Side-chain changes in a minibinder against bacterial methionine--tRNA ligase

The starting design is a 70-residue minibinder with three helices, modelled against bacterial methionine--tRNA ligase, the enzyme that attaches methionine to its tRNA.

Starting design: SSARMIRLFRKLPYFIQKAYLYDFKGMIKALEEDAEEEEDKKEIERLKKDAEELKKIYEELMKELKAANQ

Target: MKPLDMPKKEEAPVAAAPAEEAKPEVIDFSKVEIEPLFQEFVDFETFSKSDFRAVKVLKCEAVKKSKKLLQFTLNDGTENERTILSGIHAYYEPEELVGKTLIAITNLPPRAMMGVESNGMLLSAIHTEEGEEKLHLLMVDDHIPAGAKLY

Modelled complex:
Amino acid sequence: MKPLDMPKKEEAPVAAAPAEEAKPEVIDFSKVEIEPLFQEFVDFETFSKSDFRAVKVLKCEAVKKSKKLLQFTLNDGTENERTILSGIHAYYEPEELVGKTLIAITNLPPRAMMGVESNGMLLSAIHTEEGEEKLHLLMVDDHIPAGAKLY
Amino acid sequence: SSARMIRLFRKLPYFIQKAYLYDFKGMIKALEEDAEEEEDKKEIERLKKDAEELKKIYEELMKELKAANQ
Repeated sequence: MKPLDMPKKEEAPVAAAPAEEAKPEVIDFSKVEIEPLFQEFVDFETFSKSDFRAVKVLKCEAVKKSKKLLQFTLNDGTENERTILSGIHAYYEPEELVGKTLIAITNLPPRAMMGVESNGMLLSAIHTEEGEEKLHLLMVDDHIPAGAKLY
Repeated sequence: SSARMIRLFRKLPYFIQKAYLYDFKGMIKALEEDAEEEEDKKEIERLKKDAEELKKIYEELMKELKAANQ
């Protein structure tokens, strides 16, 4: 028996080929501006002093009395939770970040603000497009365990 | 505390120094926008004070970055 109602399907119908349709989503990079690449080489010893790790978002919430700062509670692979503050609420809602795997530099000087100590920084890709700055928080494969070191 | 932060900042690779300053600027902007939206005068002054403290540190670190880039 050849069921024409295969679970996933194809199509056939097809016809309905959205042929014209849907033009593929086009991401227009023609108006993107990036900072020029650095021309100087960094020595490996200096580079390796920065500790980049995968971290898991356990909790994310606006900082008390600051709606624009997000407070992240992170698993950094150790027994202690890590707190990082970031002013990216304009780009992300807390609900979409919980459970994500991000990249942090973990050994920056701590900063205290709003009564909370921030230990590290979450990495983002930044560019300009039509005079407007754009920020993309780096999110990586969830199979990467917390505390995995980047080289 | 500020002196210690500046000393540690000098040891960071340049691209990390730039990223760190960008993060600082984002936090300052966040506090300033909170102050613009806040209605309680006491909280507005607290937010502005916190933003100004971060601005002072930011300006010191920016001077370090510019000096190192020469």

Helix 2 of the binder supplies most of the interface. Its first turns lie against target Phe38, Phe52 and Ile105, its middle meets target Leu108, Pro109, Arg111 and Met121, and its far end reaches the target loop from Ser66 to Leu69. Helix 1 touches target Pro109, while helix 3 touches target Lys65, Met113 and Met114. All structures and outcomes here come from computation, and none from an assay. Each variant is made from the best design so far, called the current lead, and compared with it.

1. Relative to the current lead, here the starting design, Y22F is predicted to bind about the same. Binder Tyr22, in helix 2, rests against target Ile126, Glu133 and Leu135 and forms a hydrogen bond with Glu133. Phenylalanine lacks the hydroxyl and loses that bond, along with the Leu135 contact. The bond appears to add little, perhaps because water can satisfy the glutamate equally well. The change is not kept.

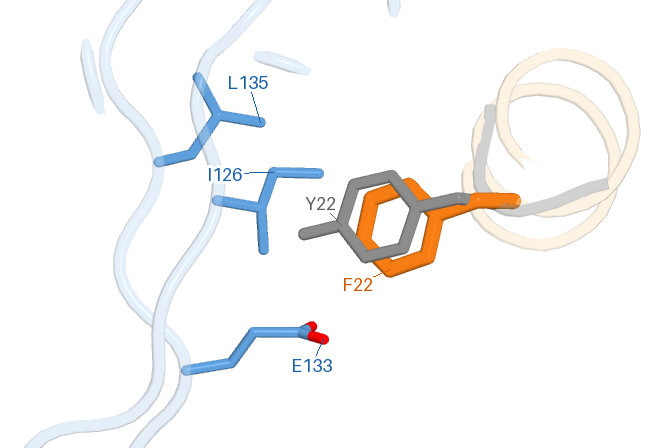
Y22F beside target Ile126, Glu133 and Leu135, with the old side chain in gray, the new one in orange and target residues in blue. Only one of the repeated predictions is pictured each time, with dashes for its possible hydrogen bonds; some don't hold up in repeat predictions, and the text doesn't count them.

2. The Y22N variant is expected to bind the target about as well as the current lead. Asparagine removes the ring altogether and only grazes target Ile126 and Glu133. Taken with Y22F, this suggests that neither the hydroxyl nor the ring carries much of the interface. The binder retains Tyr22.

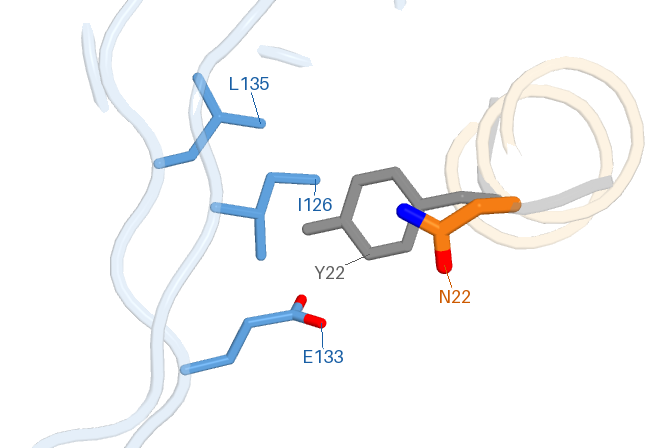
Y22N with target Ile126, Glu133 and Leu135.

3. The modelled interface after K18R is about as stable as before. Binder Lys18, in helix 2, forms a salt bridge with target Glu35. Arginine preserves the positive charge and the bridge, and it also leans against target Phe38. The added contact brings no clear benefit, so Lys18 stays.

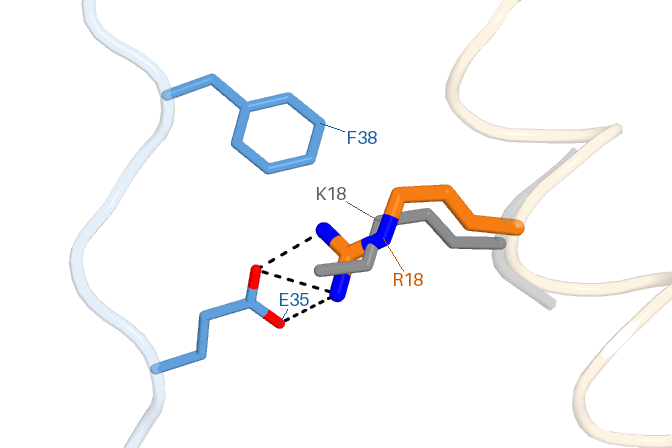
K18R with target Glu35 and Phe38.

4. Compared with the current lead, R4L has much the same predicted binding. Neither arginine nor leucine makes a lasting target contact from this site early in helix 1, which probably explains why trading a charge for a hydrophobic group matters so little. The lead is unchanged.

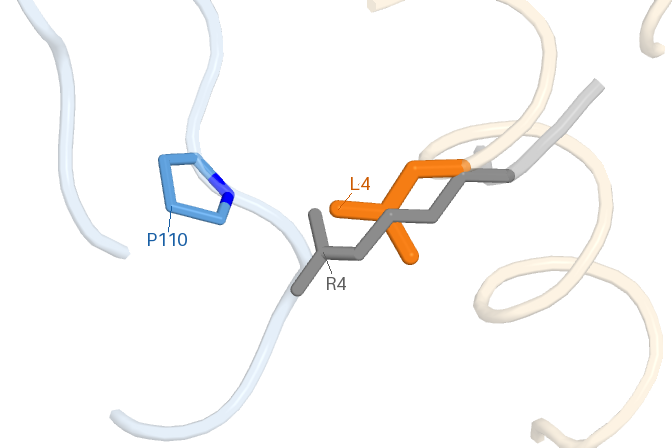
R4L shown with target Pro110.

5. The A30G variant is predicted to bind about as avidly as the current lead. Binder Ala30, in helix 2, sits against target Lys68 and Leu69, whereas glycine only brushes Lys68. Glycine also tends to favor helices less than alanine does, yet losing the methyl group has no evident cost. Ala30 is retained.

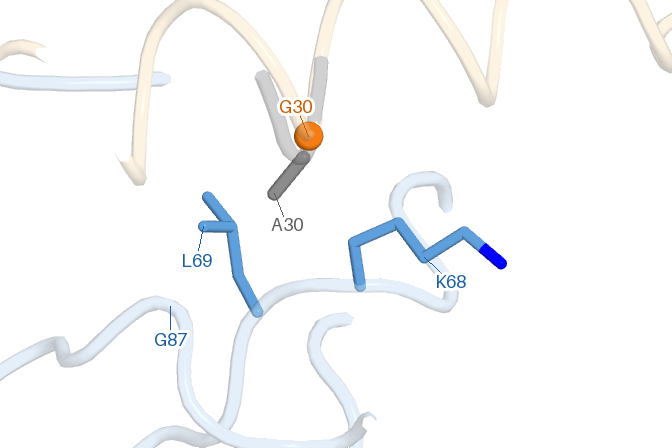
A30G near target Lys68, Leu69 and Gly87.

6. The interface after D50E is computed to be more stable. Binder Asp50, in helix 3, touches target Met114. Glutamate contacts both Met113 and Met114 and forms a hydrogen bond with the Met114 backbone. Since the charge is the same, the gain plausibly comes from the extra methylene, which lets the side chain reach farther along this target loop. Binder Glu33 loses its contact with target Lys68, but the balance is favorable and D50E is carried forward.

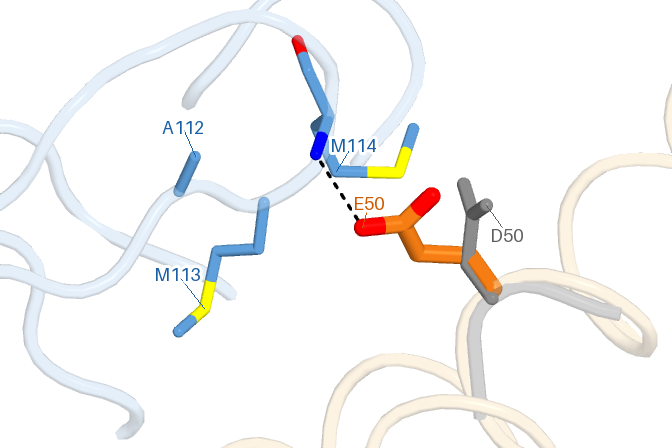
D50E beside target Ala112, Met113 and Met114.

7. Relative to the current lead, I16V is predicted to bind better. Binder Ile16, in helix 2, contacts target Phe52 and Ile105, and the smaller valine keeps only Ile105. Nearby, binder Tyr14 gains contact with target Glu40, including a hydrogen bond to its backbone, and binder Phe15 meets target Val42. Farther along, the salt bridges from binder Asp23 to target Arg111 and from binder Glu37 to target Lys68 disappear, as does the packing of binder Asp34 against Lys68. The helix may settle differently, although the contacts at position 16 alone do not explain the gain. I16V joins D50E in the lead.

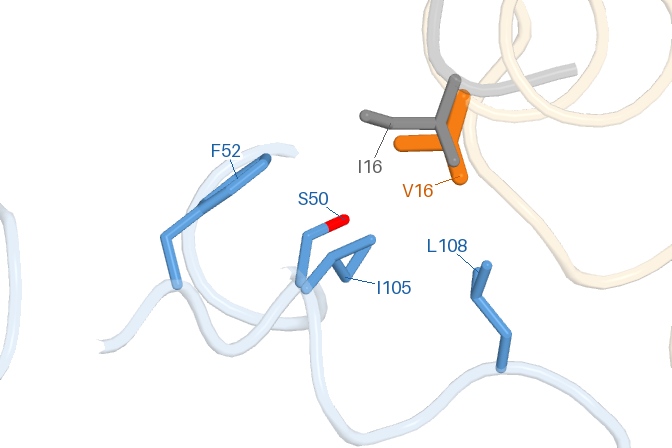
I16V among target Ser50, Phe52, Ile105 and Leu108.

8. The F24D variant is expected to bind the target more avidly than the current lead. Binder Phe24, in the middle of helix 2, lies against target Arg111 and Met113. Aspartate exchanges this packing for a salt bridge with Arg111, suggesting that the arginine is better served here by an opposite charge than by an aromatic ring. The same target arginine gains a backbone hydrogen bond from binder Leu47, loses a hydrogen bond with binder Tyr20 and comes close to the like charge of binder Arg46. F24D is carried forward with D50E and I16V.

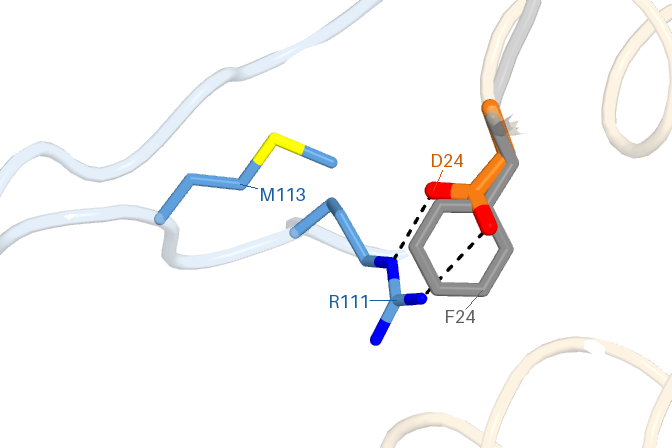
F24D with target Arg111 and Met113.

9. The modelled interface after L47F is far less stable. Binder Leu47, in helix 3, rests on target Met113 while its backbone forms a hydrogen bond with target Arg111. Phenylalanine touches both residues but loses the bond. Binder Tyr20 also gives up its packing against target Pro109 and meets Arg111, and binder Met27 leaves target Ser86. The bulkier ring may displace the target loop, a cost that new contacts elsewhere do not seem to repay. Leu47 stays.

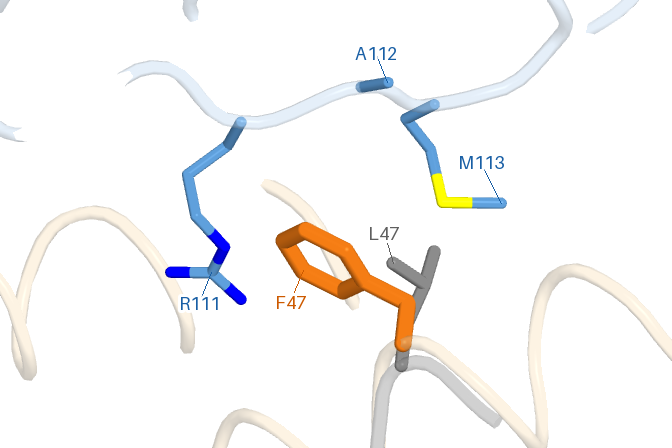
L47F beside target Arg111, Ala112 and Met113.

10. Against the current lead, E43D is predicted to bind about equally well. Binder Glu43, in helix 3, contacts target Met114 and forms a hydrogen bond with its backbone. The shorter aspartate keeps the contact without the bond. Binder Asp34 also loses a hydrogen bond to the backbone of target Lys68, while binder Asp40 gains contact with target Lys65. These differences appear to be minor or to cancel, and the change is not kept.

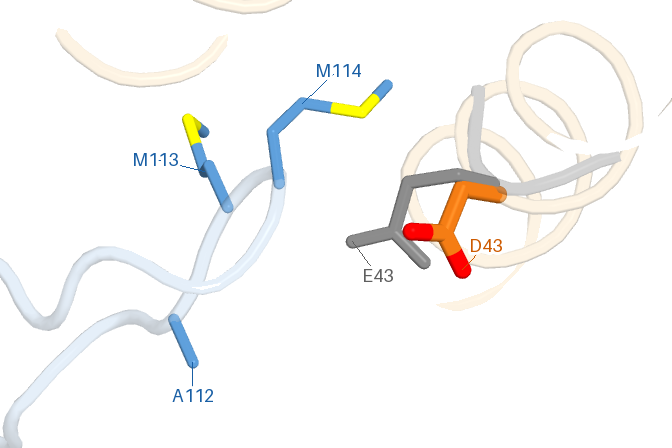
E43D near target Ala112, Met113 and Met114.

11. The F9V variant is expected to bind far less avidly than the current lead. Binder Phe9, in helix 1, only skims target Pro109, and valine actually makes firmer contact with it, so the local contact does not explain the result. The losses lie elsewhere: binder Leu12 leaves Pro109, and binder Tyr14 loses both its contact with target Phe38 and its hydrogen bond to the backbone of target Glu40. The large ring may support the binder's own fold and so position these neighbors. Phe9 is retained.

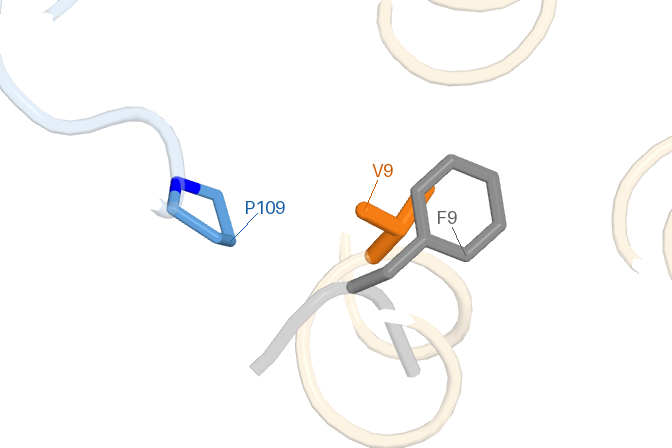
F9V with target Pro109.

12. The interface after V16W is computed to be about as stable as before. Where binder Val16 touches only target Ile105, tryptophan also reaches target Phe52, Leu108 and Met121 and forms a hydrogen bond with target Ser50. In exchange, binder Tyr14 loses its bond to the backbone of target Glu40, and binder Phe15 and Lys18 part from target Phe47 and Phe38, respectively. Filling this hydrophobic site seems to cost the neighbors about as much as it gains. With valine ahead of isoleucine and level with tryptophan, size alone does not account for this position. Val16 stays.

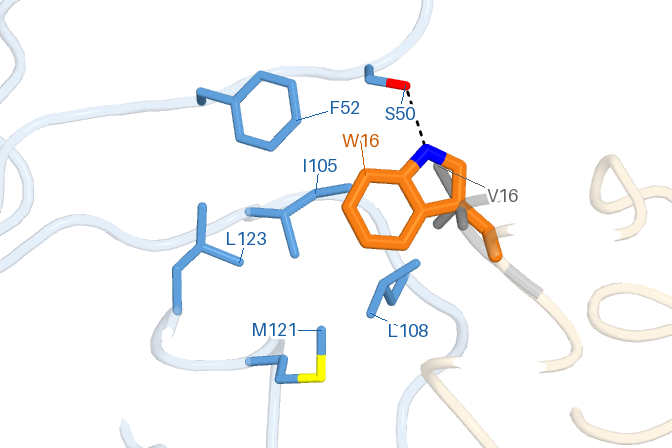
V16W among target Ser50, Phe52, Ile105, Leu108, Met121 and Leu123.

13. Relative to the current lead, D24N is predicted to bind far worse. Asparagine is close to aspartate in shape but has no charge, and the salt bridge with target Arg111 becomes a hydrogen bond. Binder Asp23 picks up a bridge to Arg111 without rescuing the design, while binder Tyr14, Phe15 and Ala19 lose interactions with target Glu40, Val42 and Met121, respectively. Together with F24D, this points to a preference for negative charge at position 24 specifically. The lead keeps Asp24.

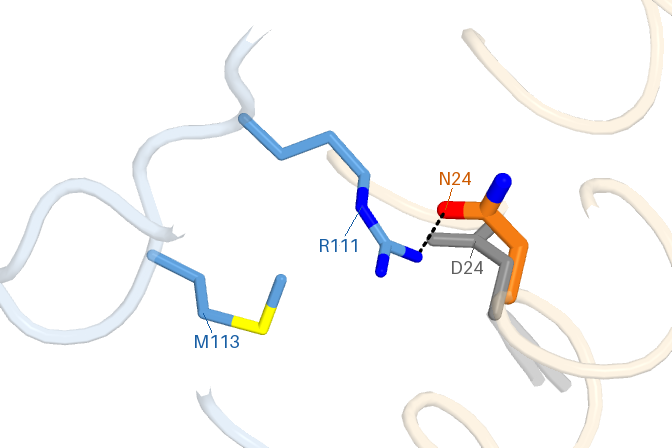
D24N with target Arg111 and Met113.

14. The D23E variant is expected to bind much less avidly than the current lead. Both aspartate and glutamate touch target Met121 from this helix 2 position, and the only other difference is a regained contact between binder Glu33 and target Lys68. The contacts do not explain the large drop. The same lengthening that helps at position 50 is unfavorable here, and Asp23 stays.

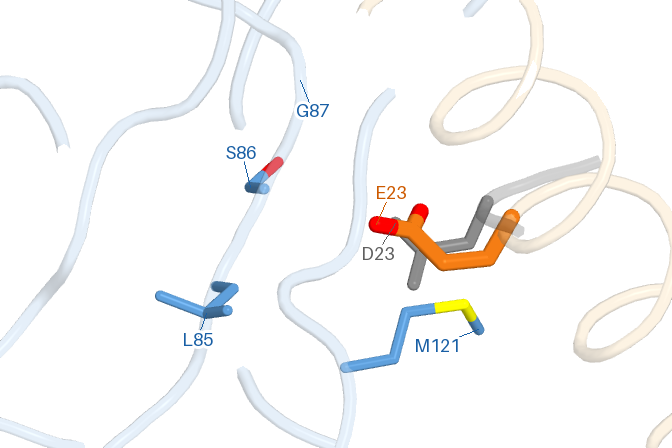
D23E near target Leu85, Ser86, Gly87 and Met121.

15. The modelled interface after N69Q is about as stable as that of the current lead. Binder Asn69, at the end of helix 3, makes only glancing contact with target Glu40, and the longer glutamine settles against it. Binder Asp40 gains contact with target Lys65, while binder Tyr20 loses its packing against target Pro109. No net advantage emerges, and the change is not kept.

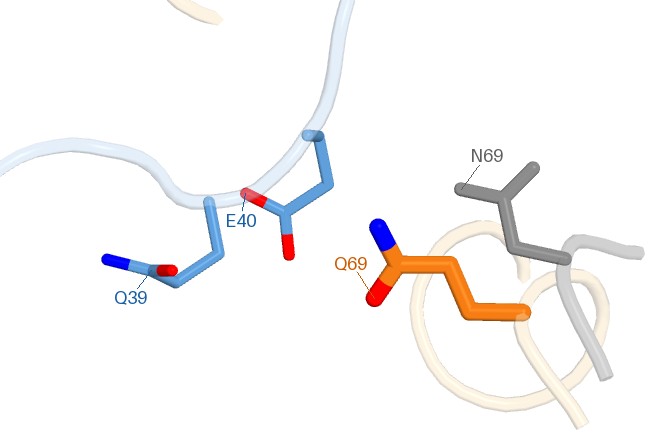
N69Q beside target Gln39 and Glu40.

16. Compared with the current lead, Y20F is predicted to bind far worse. Binder Tyr20, in helix 2, lies against target Leu108 and Pro109 and forms a hydrogen bond with the Pro109 backbone. Phenylalanine keeps only the Leu108 contact, and binder Leu12, Tyr14 and Tyr22 lose interactions with target Pro109, Glu40 and Glu133, respectively. The hydroxyl probably anchors the helix to this target loop, in contrast to the dispensable hydroxyl of binder Tyr22. Tyr20 is retained.

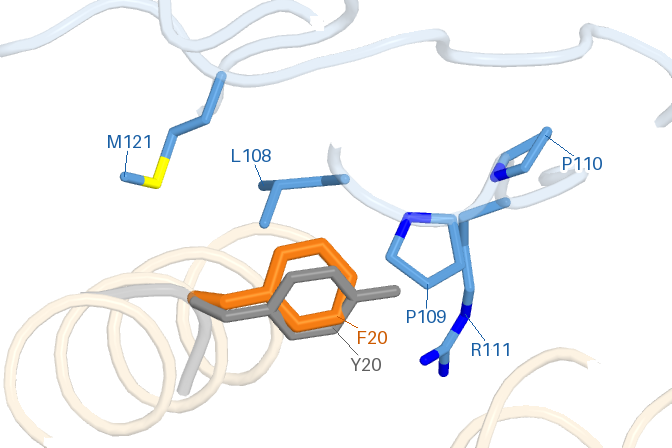
Y20F with target Leu108, Pro109, Pro110, Arg111 and Met121.

The best design overall is variant 8, which carries I16V/F24D/D50E. It is predicted to bind far better than the starting design, and its interface is modelled with confidence.

Final design: SSARMIRLFRKLPYFVQKAYLYDDKGMIKALEEDAEEEEDKKEIERLKKEAEELKKIYEELMKELKAANQ

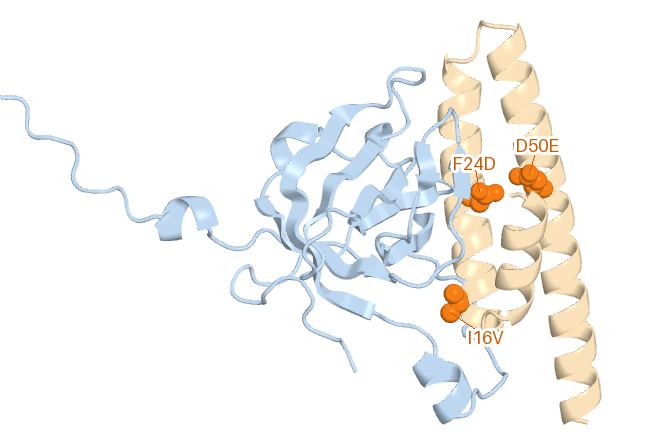
The whole final complex, with the target in pale blue, the binder in pale orange and the side chains changed by I16V/F24D/D50E as orange spheres.

The predictions favor a binder that holds the target loop from Leu108 to Met114 with both helix 2 and helix 3. In helix 2, that means a tyrosine at position 20 to bond with the backbone of target Pro109, and an aspartate at position 24 to pair with target Arg111. In helix 3, leucine is preferred to phenylalanine at position 47, against target Met113. Glutamate is preferred to aspartate at position 50, where it first reaches the backbone of target Met114 and, in the final model, forms a salt bridge with Arg111.

Around this core, the predictions favor phenylalanine at binder position 9 and aspartate at position 23, although neither makes much direct contact. At position 16, valine suffices and tryptophan adds no net gain, possibly because the seating of binder Tyr14 and Phe15 against target Phe38 to Val42 matters as much as filling the site. Binder positions 4, 18, 22, 30, 43 and 69 tolerate the replacements tried. The changes to avoid, by these predictions, are removing the hydroxyl at position 20, neutralizing position 24, placing a bulky ring at position 47, shrinking position 9 and lengthening position 23.